# Mutating a nanobody against a DUF503 protein

The target was a DUF503 domain-containing protein from a Clostridiales bacterium, and the binder was a nanobody of 125 residues. All structures and effects on binding were predicted by computer, and none was measured.

Target sequence: MRHRSGGLPGREGGGRDRGLHRGGGPGLIVGTCLLRLHLSEARSLKDKRQVVTSLMTRLRTRFGVSVAELDEQETWQLATLGVACVSASETVCRRLLDNLVAWTERAGPFEVLEASIEIR

Starting nanobody: EVQLVESGGGLVQPGGSLRLSCAASGFTLSNYIMAWFRQAPGKEREGVSGILSRAGLTYYADSVKGRFTISSDNAKNTVYLQMNSLRPEDTAVYYCARGSREYYYSRDPSKFDYWGKGTLVTVSS

Predicted starting complex, target first:
């Protein structure tokens, strides 16, 4: 048995558990990023909408990602965006999302307060 | 075991320079947000600069932009803070910290779970 303690009639030489195994079909990797932003120059909810809409368009165009504004917040200084991408490669998703966060930090008069990248 | 050891602090005159080092062990530095925080007597700990070197991401507090530069040497598993044009208000204990998760960027000190003991920087004439 693998590793393999023996002794079970029903267990063929050894299989295990468990194991963890990857799926057998085509590799689909979904990468996500939750961004929390401080909008340092917004002075109204109208300003916030203009800045966020522009940023989301730029993210889609530059990185080819899906982007949505999440959680309505009544303050114009804060925004939360959800980002998703797909790839056959975990490394590609992580690099794309890393680059996206770094670009966002430099892209305008706003700060990234928090970014959480996950691979699904 | 994760450890962070700061060095390079000292006494320096206004306008001078120091380079702080944070030697990390027990983890791969490039996958975590690494940051310098500082705390002056009677004040709350504040973020100074951070780096997530895998992503090429750096940030700086407004009060230090243009004067401080964060960098890393991944082969030595070490983060540096080059501090130029030092002012008396930069006097503080400087702490190196590691974020709590891989691929999790935050400037919030509550999201950092390993801290060095700190190195004192004193800027006075």

Residues were numbered sequentially along each chain, without an antibody numbering scheme. The site on the target comprised a helical face, from Arg94 to Arg106, and a strand, from Glu111 to Ile117. The nanobody's CDR2 loop rested on the helix, while CDR3 paired with the strand through backbone hydrogen bonds. Each variant was built from the current lead, the best design up to that point, and compared with it.

## 1. Histidine in place of Tyr105

Tyr105 in the binder's CDR3 lay against target Val112, Glu114 and Ala115 and paired with the backbone of Ala115. In the histidine mutant, predicted binding was diminished. No reliable complex emerged, perhaps because the smaller, more polar ring covered this patch less well.

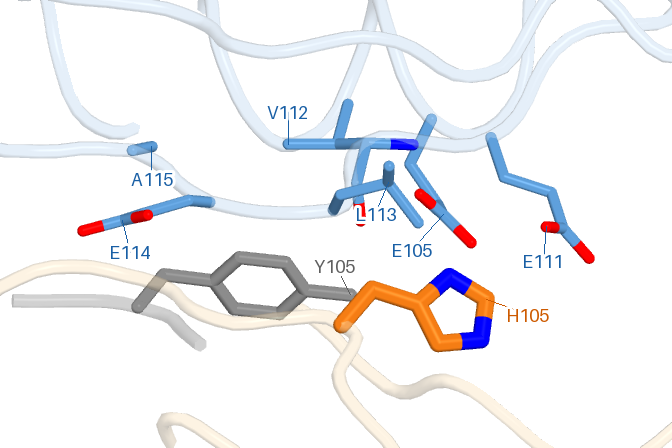
Histidine in place of Tyr105, overlaid on the earlier pose beside target Glu105 and Glu111 to Ala115, with the old side chain gray, the new one orange and target residues blue. Dashes in these pictures mark polar contacts in a single prediction; the discussion ignores those that don't recur across predictions.

## 2. Aspartate in place of Asn31

Asn31 in CDR1 had no lasting contact with the target. Aspartate made for a worse predicted binder, with no dependable placement. Added negative charge may have been unwelcome near an acidic site, but the contacts offered no explanation.

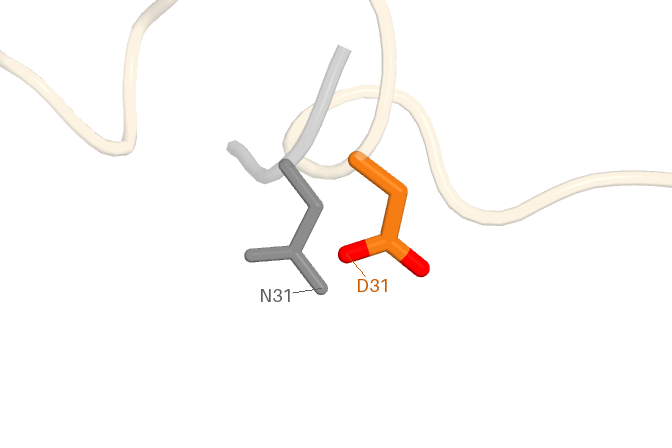
Aspartate in place of Asn31, with no target residue close enough to draw.

## 3. Glutamine in place of Ile33

Ile33, also in CDR1, lacked a regular partner on the target. Predicted binding improved after the mutation, and this variant became the current lead. Glutamine formed no stable contact either, so the gain was presumably indirect, perhaps through the seating of neighboring loops.

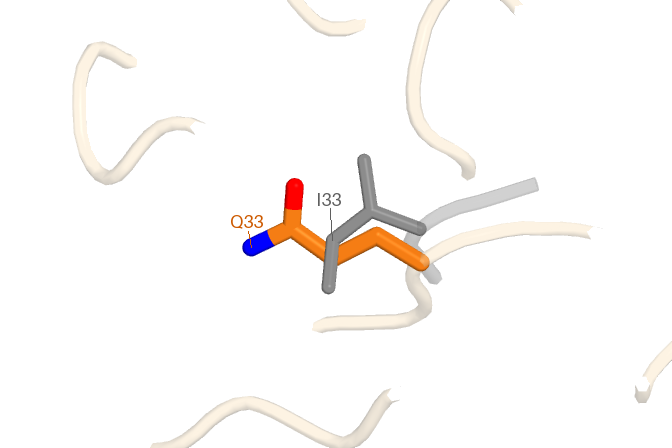
Glutamine in place of Ile33, with no target residue within drawing range.

## 4. Proline in place of Glu102

The binder's Glu102 preceded the strand-pairing stretch of CDR3 and did not consistently touch the target. For modelled binding, proline was strongly detrimental. It gained no contact of its own. Proline restricts the backbone and, with the rest of the loop unchanged, may have favored an unsuitable shape.

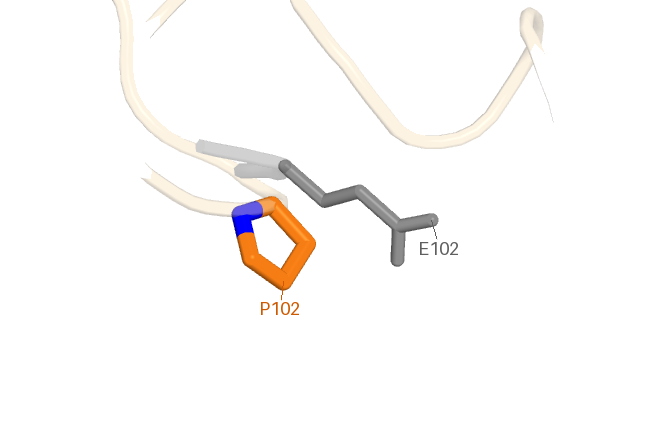
Proline in place of Glu102, with no target residue near enough to show.

## 5. Aspartate in place of Ser100 and proline in place of Glu102

Neither original CDR3 residue held a persistent target contact. The variant was predicted to be sharply affinity-lowering, and its position on the target was uncertain. Since the proline had already been costly alone, this pair revealed little about the aspartate.

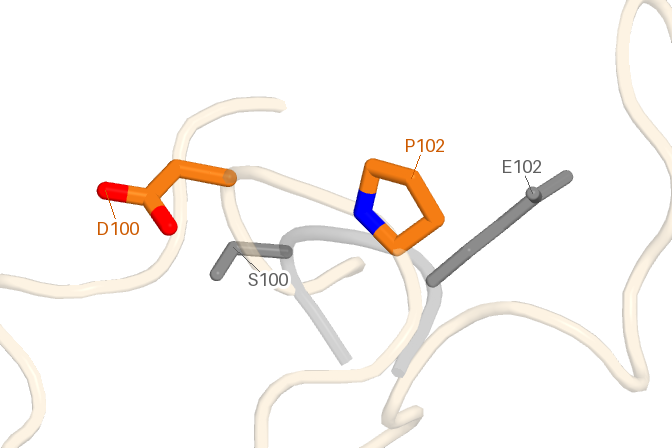
Aspartate in place of Ser100 and proline in place of Glu102, with no target residue in range.

## 6. Alanine in place of Gly56 and asparagine in place of Arg107

Gly56 in CDR2 grazed target Ala102 and Arg106. Arg107 in CDR3 formed a salt bridge with target Glu105, leaned on Glu111 and paired with the backbone of Leu113. Predicted engagement of the target waned greatly, leaving no convincing arrangement. Losing a positive charge between acidic side chains was a plausible cause, although alanine could also have crowded the helix. The mutations were not tested separately.

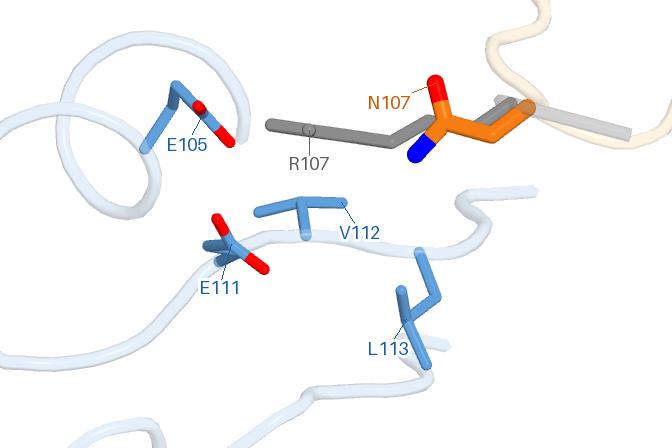
Asparagine in place of Arg107, overlaid on the earlier pose with target Glu105, Glu111, Val112 and Leu113.

## 7. Aspartate in place of Ser100

Ser100, which had no steady partner on the target, was now mutated alone. The mutant's predicted binding was greatly diminished, and it could not be placed reliably. Aspartate was therefore damaging even without the proline, possibly because its charge disturbed CDR3 or was repelled by the acidic site.

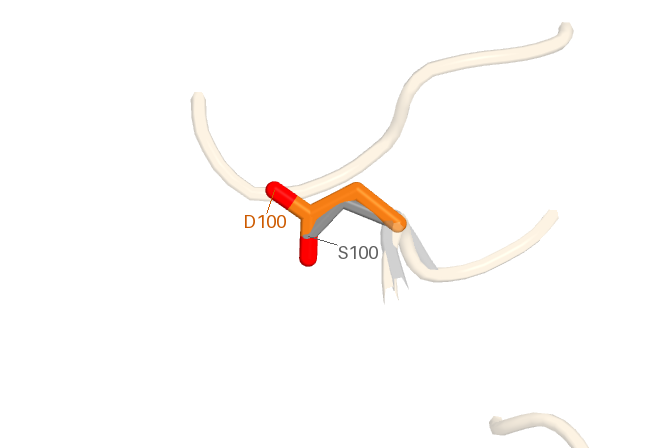
Aspartate in place of Ser100, overlaid on the earlier pose, with no target residue close enough to appear.

## 8. Tyrosine in place of Ala55

Ala55 in CDR2 sat against Asp98 of the target helix. Tyrosine made for a far worse binder in the prediction. No well-defined complex resulted, probably because a space that suited a methyl group could not hold a phenol ring.

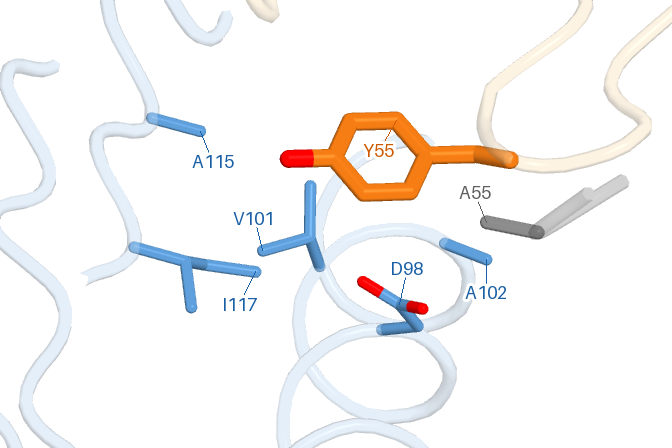
Tyrosine in place of Ala55, with target Asp98, Val101, Ala102, Ala115 and Ile117.

## 9. Isoleucine in place of Leu57 and glutamine in place of Ser106

Leu57 in CDR2 covered target Val101 and Ala102, while Ser106 in CDR3 brushed target Leu113 and Glu114. Computed binding deteriorated severely, and the binding mode became uncertain. Isoleucine branches closer to the backbone and may have fitted the helix poorly, or the longer glutamine may have hindered strand pairing. Neither could be singled out.

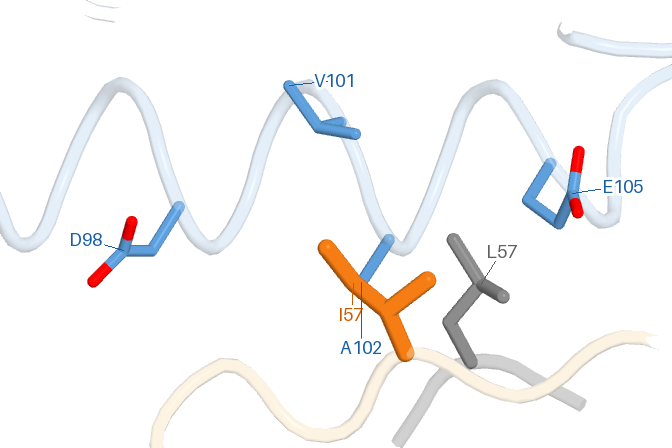
Isoleucine in place of Leu57, with target Asp98, Val101, Ala102 and Glu105.

## 10. Alanine in place of Tyr103

Tyr103 in CDR3 spanned helix and strand, resting against target Arg94, Asp98 and Ile117 and pairing with the backbone of Ile117. For predicted binding, alanine was highly detrimental. It only skimmed target Glu114 and Ala115, and the binder's Arg54 came close to the similarly charged target Arg94. The loop seemed to have slipped without the ring to anchor it.

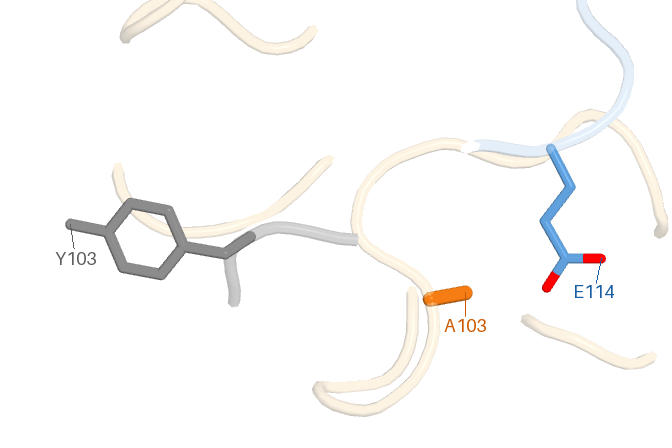
Alanine in place of Tyr103 near target Glu114, with the old binder overlaid on the new pose.

## 11. Prolines in place of Gly99 and Glu102

Both residues lay early in CDR3, without sustained target contacts. The variant was predicted to be affinity-enhancing and became the current lead, carrying both prolines forward along with Gln33.

Neither proline made a lasting contact. This design differed from variant 4 only by Pro99, which thus turned a large loss into a gain when Pro102 was present. Together, the prolines may have held the loop in a shape suited to strand pairing. Pro99 was never tried without Pro102, so the need for both remained unknown.

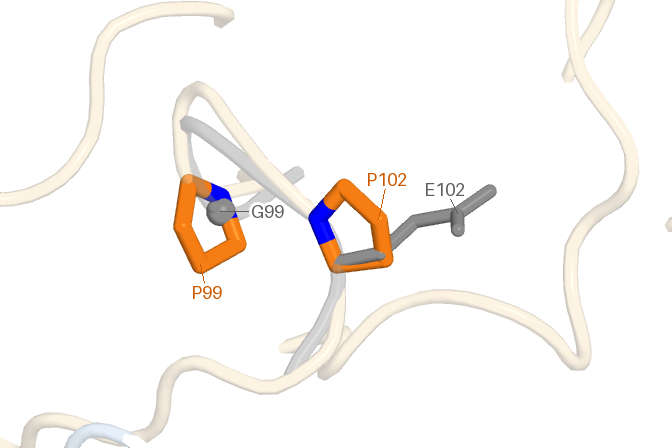
Prolines in place of Gly99 and Glu102, with no target residue near enough to draw.

## 12. Valine in place of Leu57 and arginine in place of Lys111

The binder's Leu57 lay over target Val101 and Ala102, and Lys111 in CDR3 only just reached target Glu114. Modelled engagement waned in this variant. Arginine gained a salt bridge with Glu114, but valine retained only the Ala102 contact. Elsewhere, binder Tyr103 lost touch with target Asp98, and binder Asp62 moved away from the like charge of target Glu111. Lost packing may have outweighed the better electrostatics, though neither mutation was isolated.

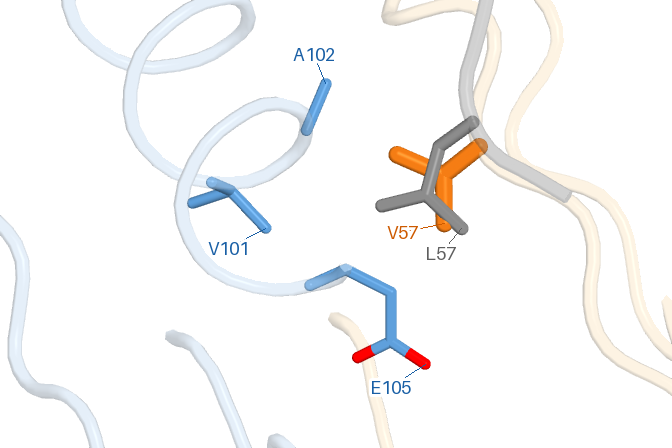
Valine in place of Leu57, with target Val101, Ala102 and Glu105.

## 13. Asparagine in place of Arg54 and glutamate in place of Tyr103

Arg54 in CDR2 formed a salt bridge with target Asp98, and binder Tyr103 contacted target Arg94, Asp98 and Ile117. In the double mutant, predicted binding was drastically diminished, with no trustworthy pose. The pair removed a positive charge and an aromatic ring and put an acid near Asp98, any of which could have contributed.

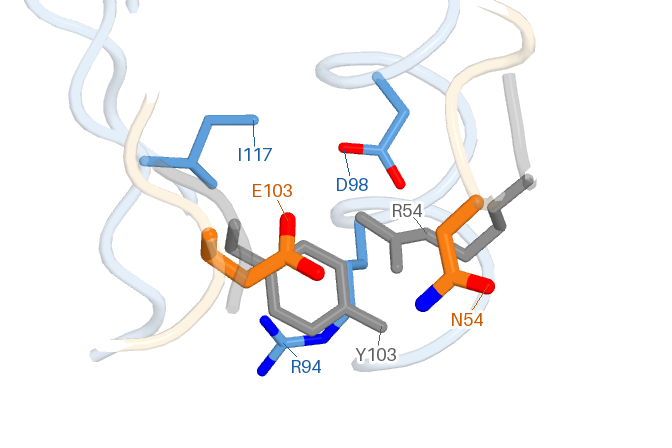
Glutamate in place of Tyr103 and asparagine in place of Arg54, with target Arg94, Asp98 and Ile117.

## 14. Tryptophan in place of Tyr104

Tyr104 in CDR3 hydrogen-bonded to target Glu114 and lay against both Glu114 and Ser116. Tryptophan was expected to make a much worse binder, and no clear docking arrangement was found. It lacks the hydroxyl that probably served Glu114, and its larger ring system may have fitted badly.

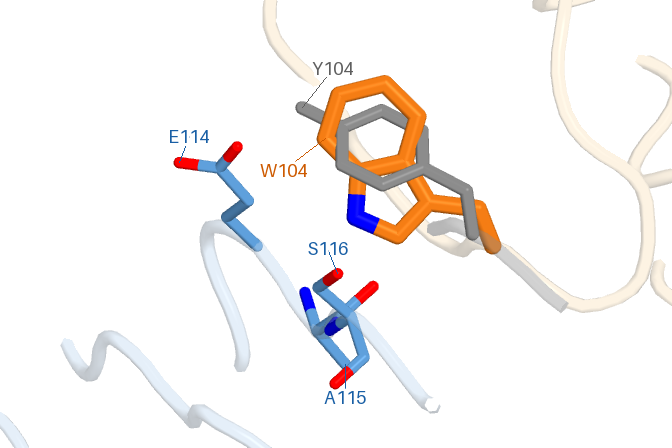
Tryptophan in place of Tyr104, overlaid on the earlier pose with target Glu114, Ala115 and Ser116.

## 15. Glutamine in place of Tyr103

In the current lead, Tyr103 still bridged target Arg94, Asp98 and Ile117. Predicted binding deteriorated steeply with glutamine, and the complex was poorly defined. As with alanine, the likely problem was the loss of a broad ring surface, which a flexible polar chain could not supply.

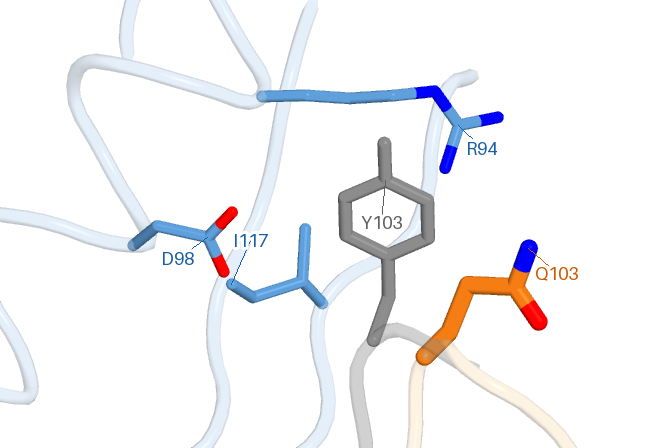
Glutamine in place of Tyr103, overlaid on the earlier pose with target Arg94, Asp98 and Ile117.

## 16. Tryptophan in place of Tyr105

Besides its contacts with target Val112, Glu114 and Ala115, the binder's Tyr105 now hydrogen-bonded to target Glu105. For computed binding, tryptophan was severely detrimental. The nanobody adopted a different pose, in which the new residue made backbone hydrogen bonds with target Gln73 and Glu74 and rested on Thr75. The original niche apparently did not suit the bulkier indole.

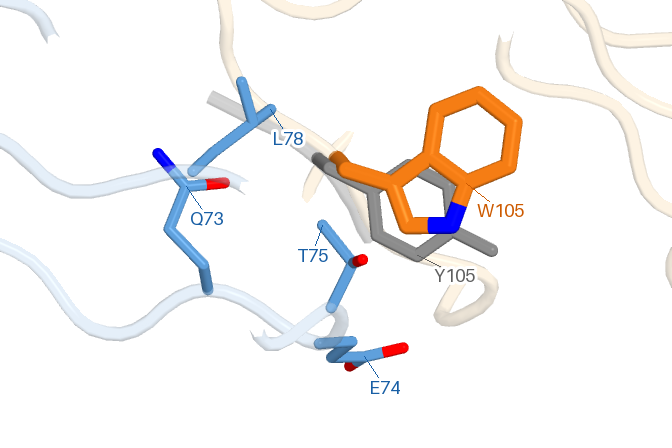
Tryptophan in place of Tyr105 near target Gln73, Glu74, Thr75 and Leu78, with the old binder overlaid on the new pose.

## 17. Valine in place of Leu29 and arginine in place of Tyr105

Leu29 in CDR1 had no consistent target contact, whereas binder Tyr105 sat between target Glu105 and the strand. The variant was predicted to be strongly affinity-lowering and lacked a credible pose. Arginine might complement the nearby acids but probably could not reproduce the ring's packing. An effect of valine on CDR1 could not be excluded.

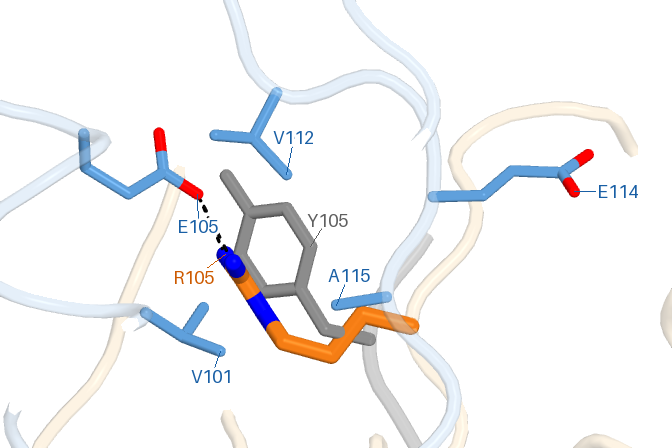
Arginine in place of Tyr105, with target Val101, Glu105, Val112, Glu114 and Ala115.

## 18. Valine in place of Tyr105

This mutation removed the binder side chain that met target Glu105, Val112, Glu114 and Ala115. Predicted engagement waned dramatically. The pose changed, leaving valine against target Leu78. Hydrophobicity alone seemed insufficient without tyrosine's reach, flat ring and hydroxyl.

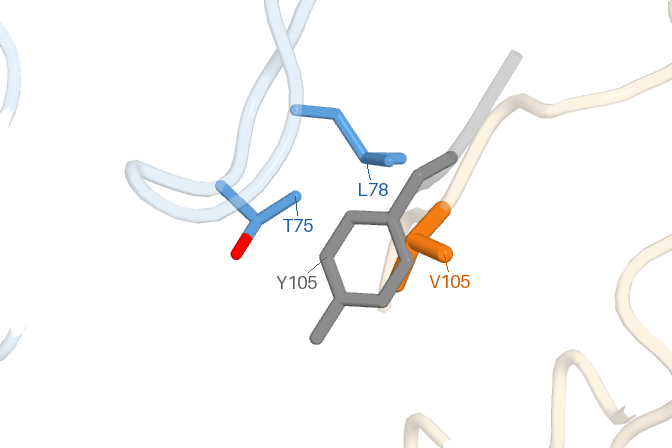
Valine in place of Tyr105 near target Thr75 and Leu78, with the old binder overlaid on the new pose.

## The resulting design and its lessons

The best design was variant 11, with glutamine in place of Ile33 and prolines in place of Gly99 and Glu102. Its predicted binding was far better than that of the starting nanobody, and its interface was modelled with moderate confidence.

Final sequence: EVQLVESGGGLVQPGGSLRLSCAASGFTLSNYQMAWFRQAPGKEREGVSGILSRAGLTYYADSVKGRFTISSDNAKNTVYLQMNSLRPEDTAVYYCARPSRPYYYSRDPSKFDYWGKGTLVTVSS

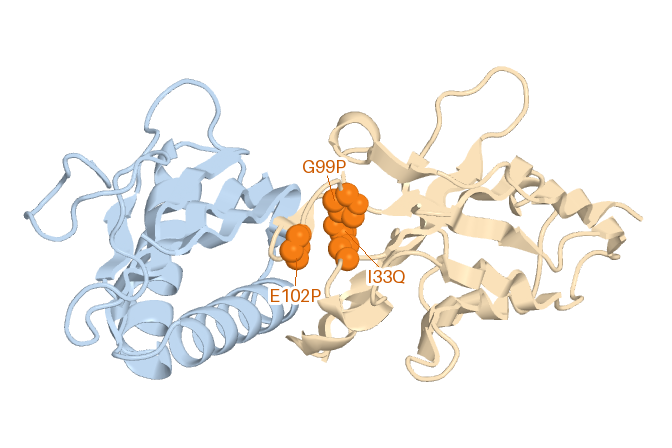
The whole final complex, with the target pale blue, the binder pale orange and side chains that differ from the start as orange spheres.

The predictions favored a CDR3 that paired with the target strand through the backbones of binder residues 103, 105 and 107. They preferred tyrosine at 103 to span helix and strand, at 104 to meet target Glu114 and Ser116, and at 105 to cover the strand and reach target Glu105. Every replacement tried for these tyrosines fared worse, including the aromatic ones.

Against the helix, the models favored a small side chain at binder position 55. They also pointed to leucine at 57 over target Val101 and Ala102, arginine at 54 beside target Asp98, and arginine at 107 between target Glu105 and Glu111, although those positions were changed only in double mutants.

The predictions argued against crowding the helix, giving up packing for a salt bridge, and placing aspartate at binder position 31 or 100. The predicted gains came from residues without steady target contacts: Gln33, and Pro99 together with Pro102, a proline that was costly without its partner. Overall, the models favored keeping the contacting side chains and adjusting the loops that carried them.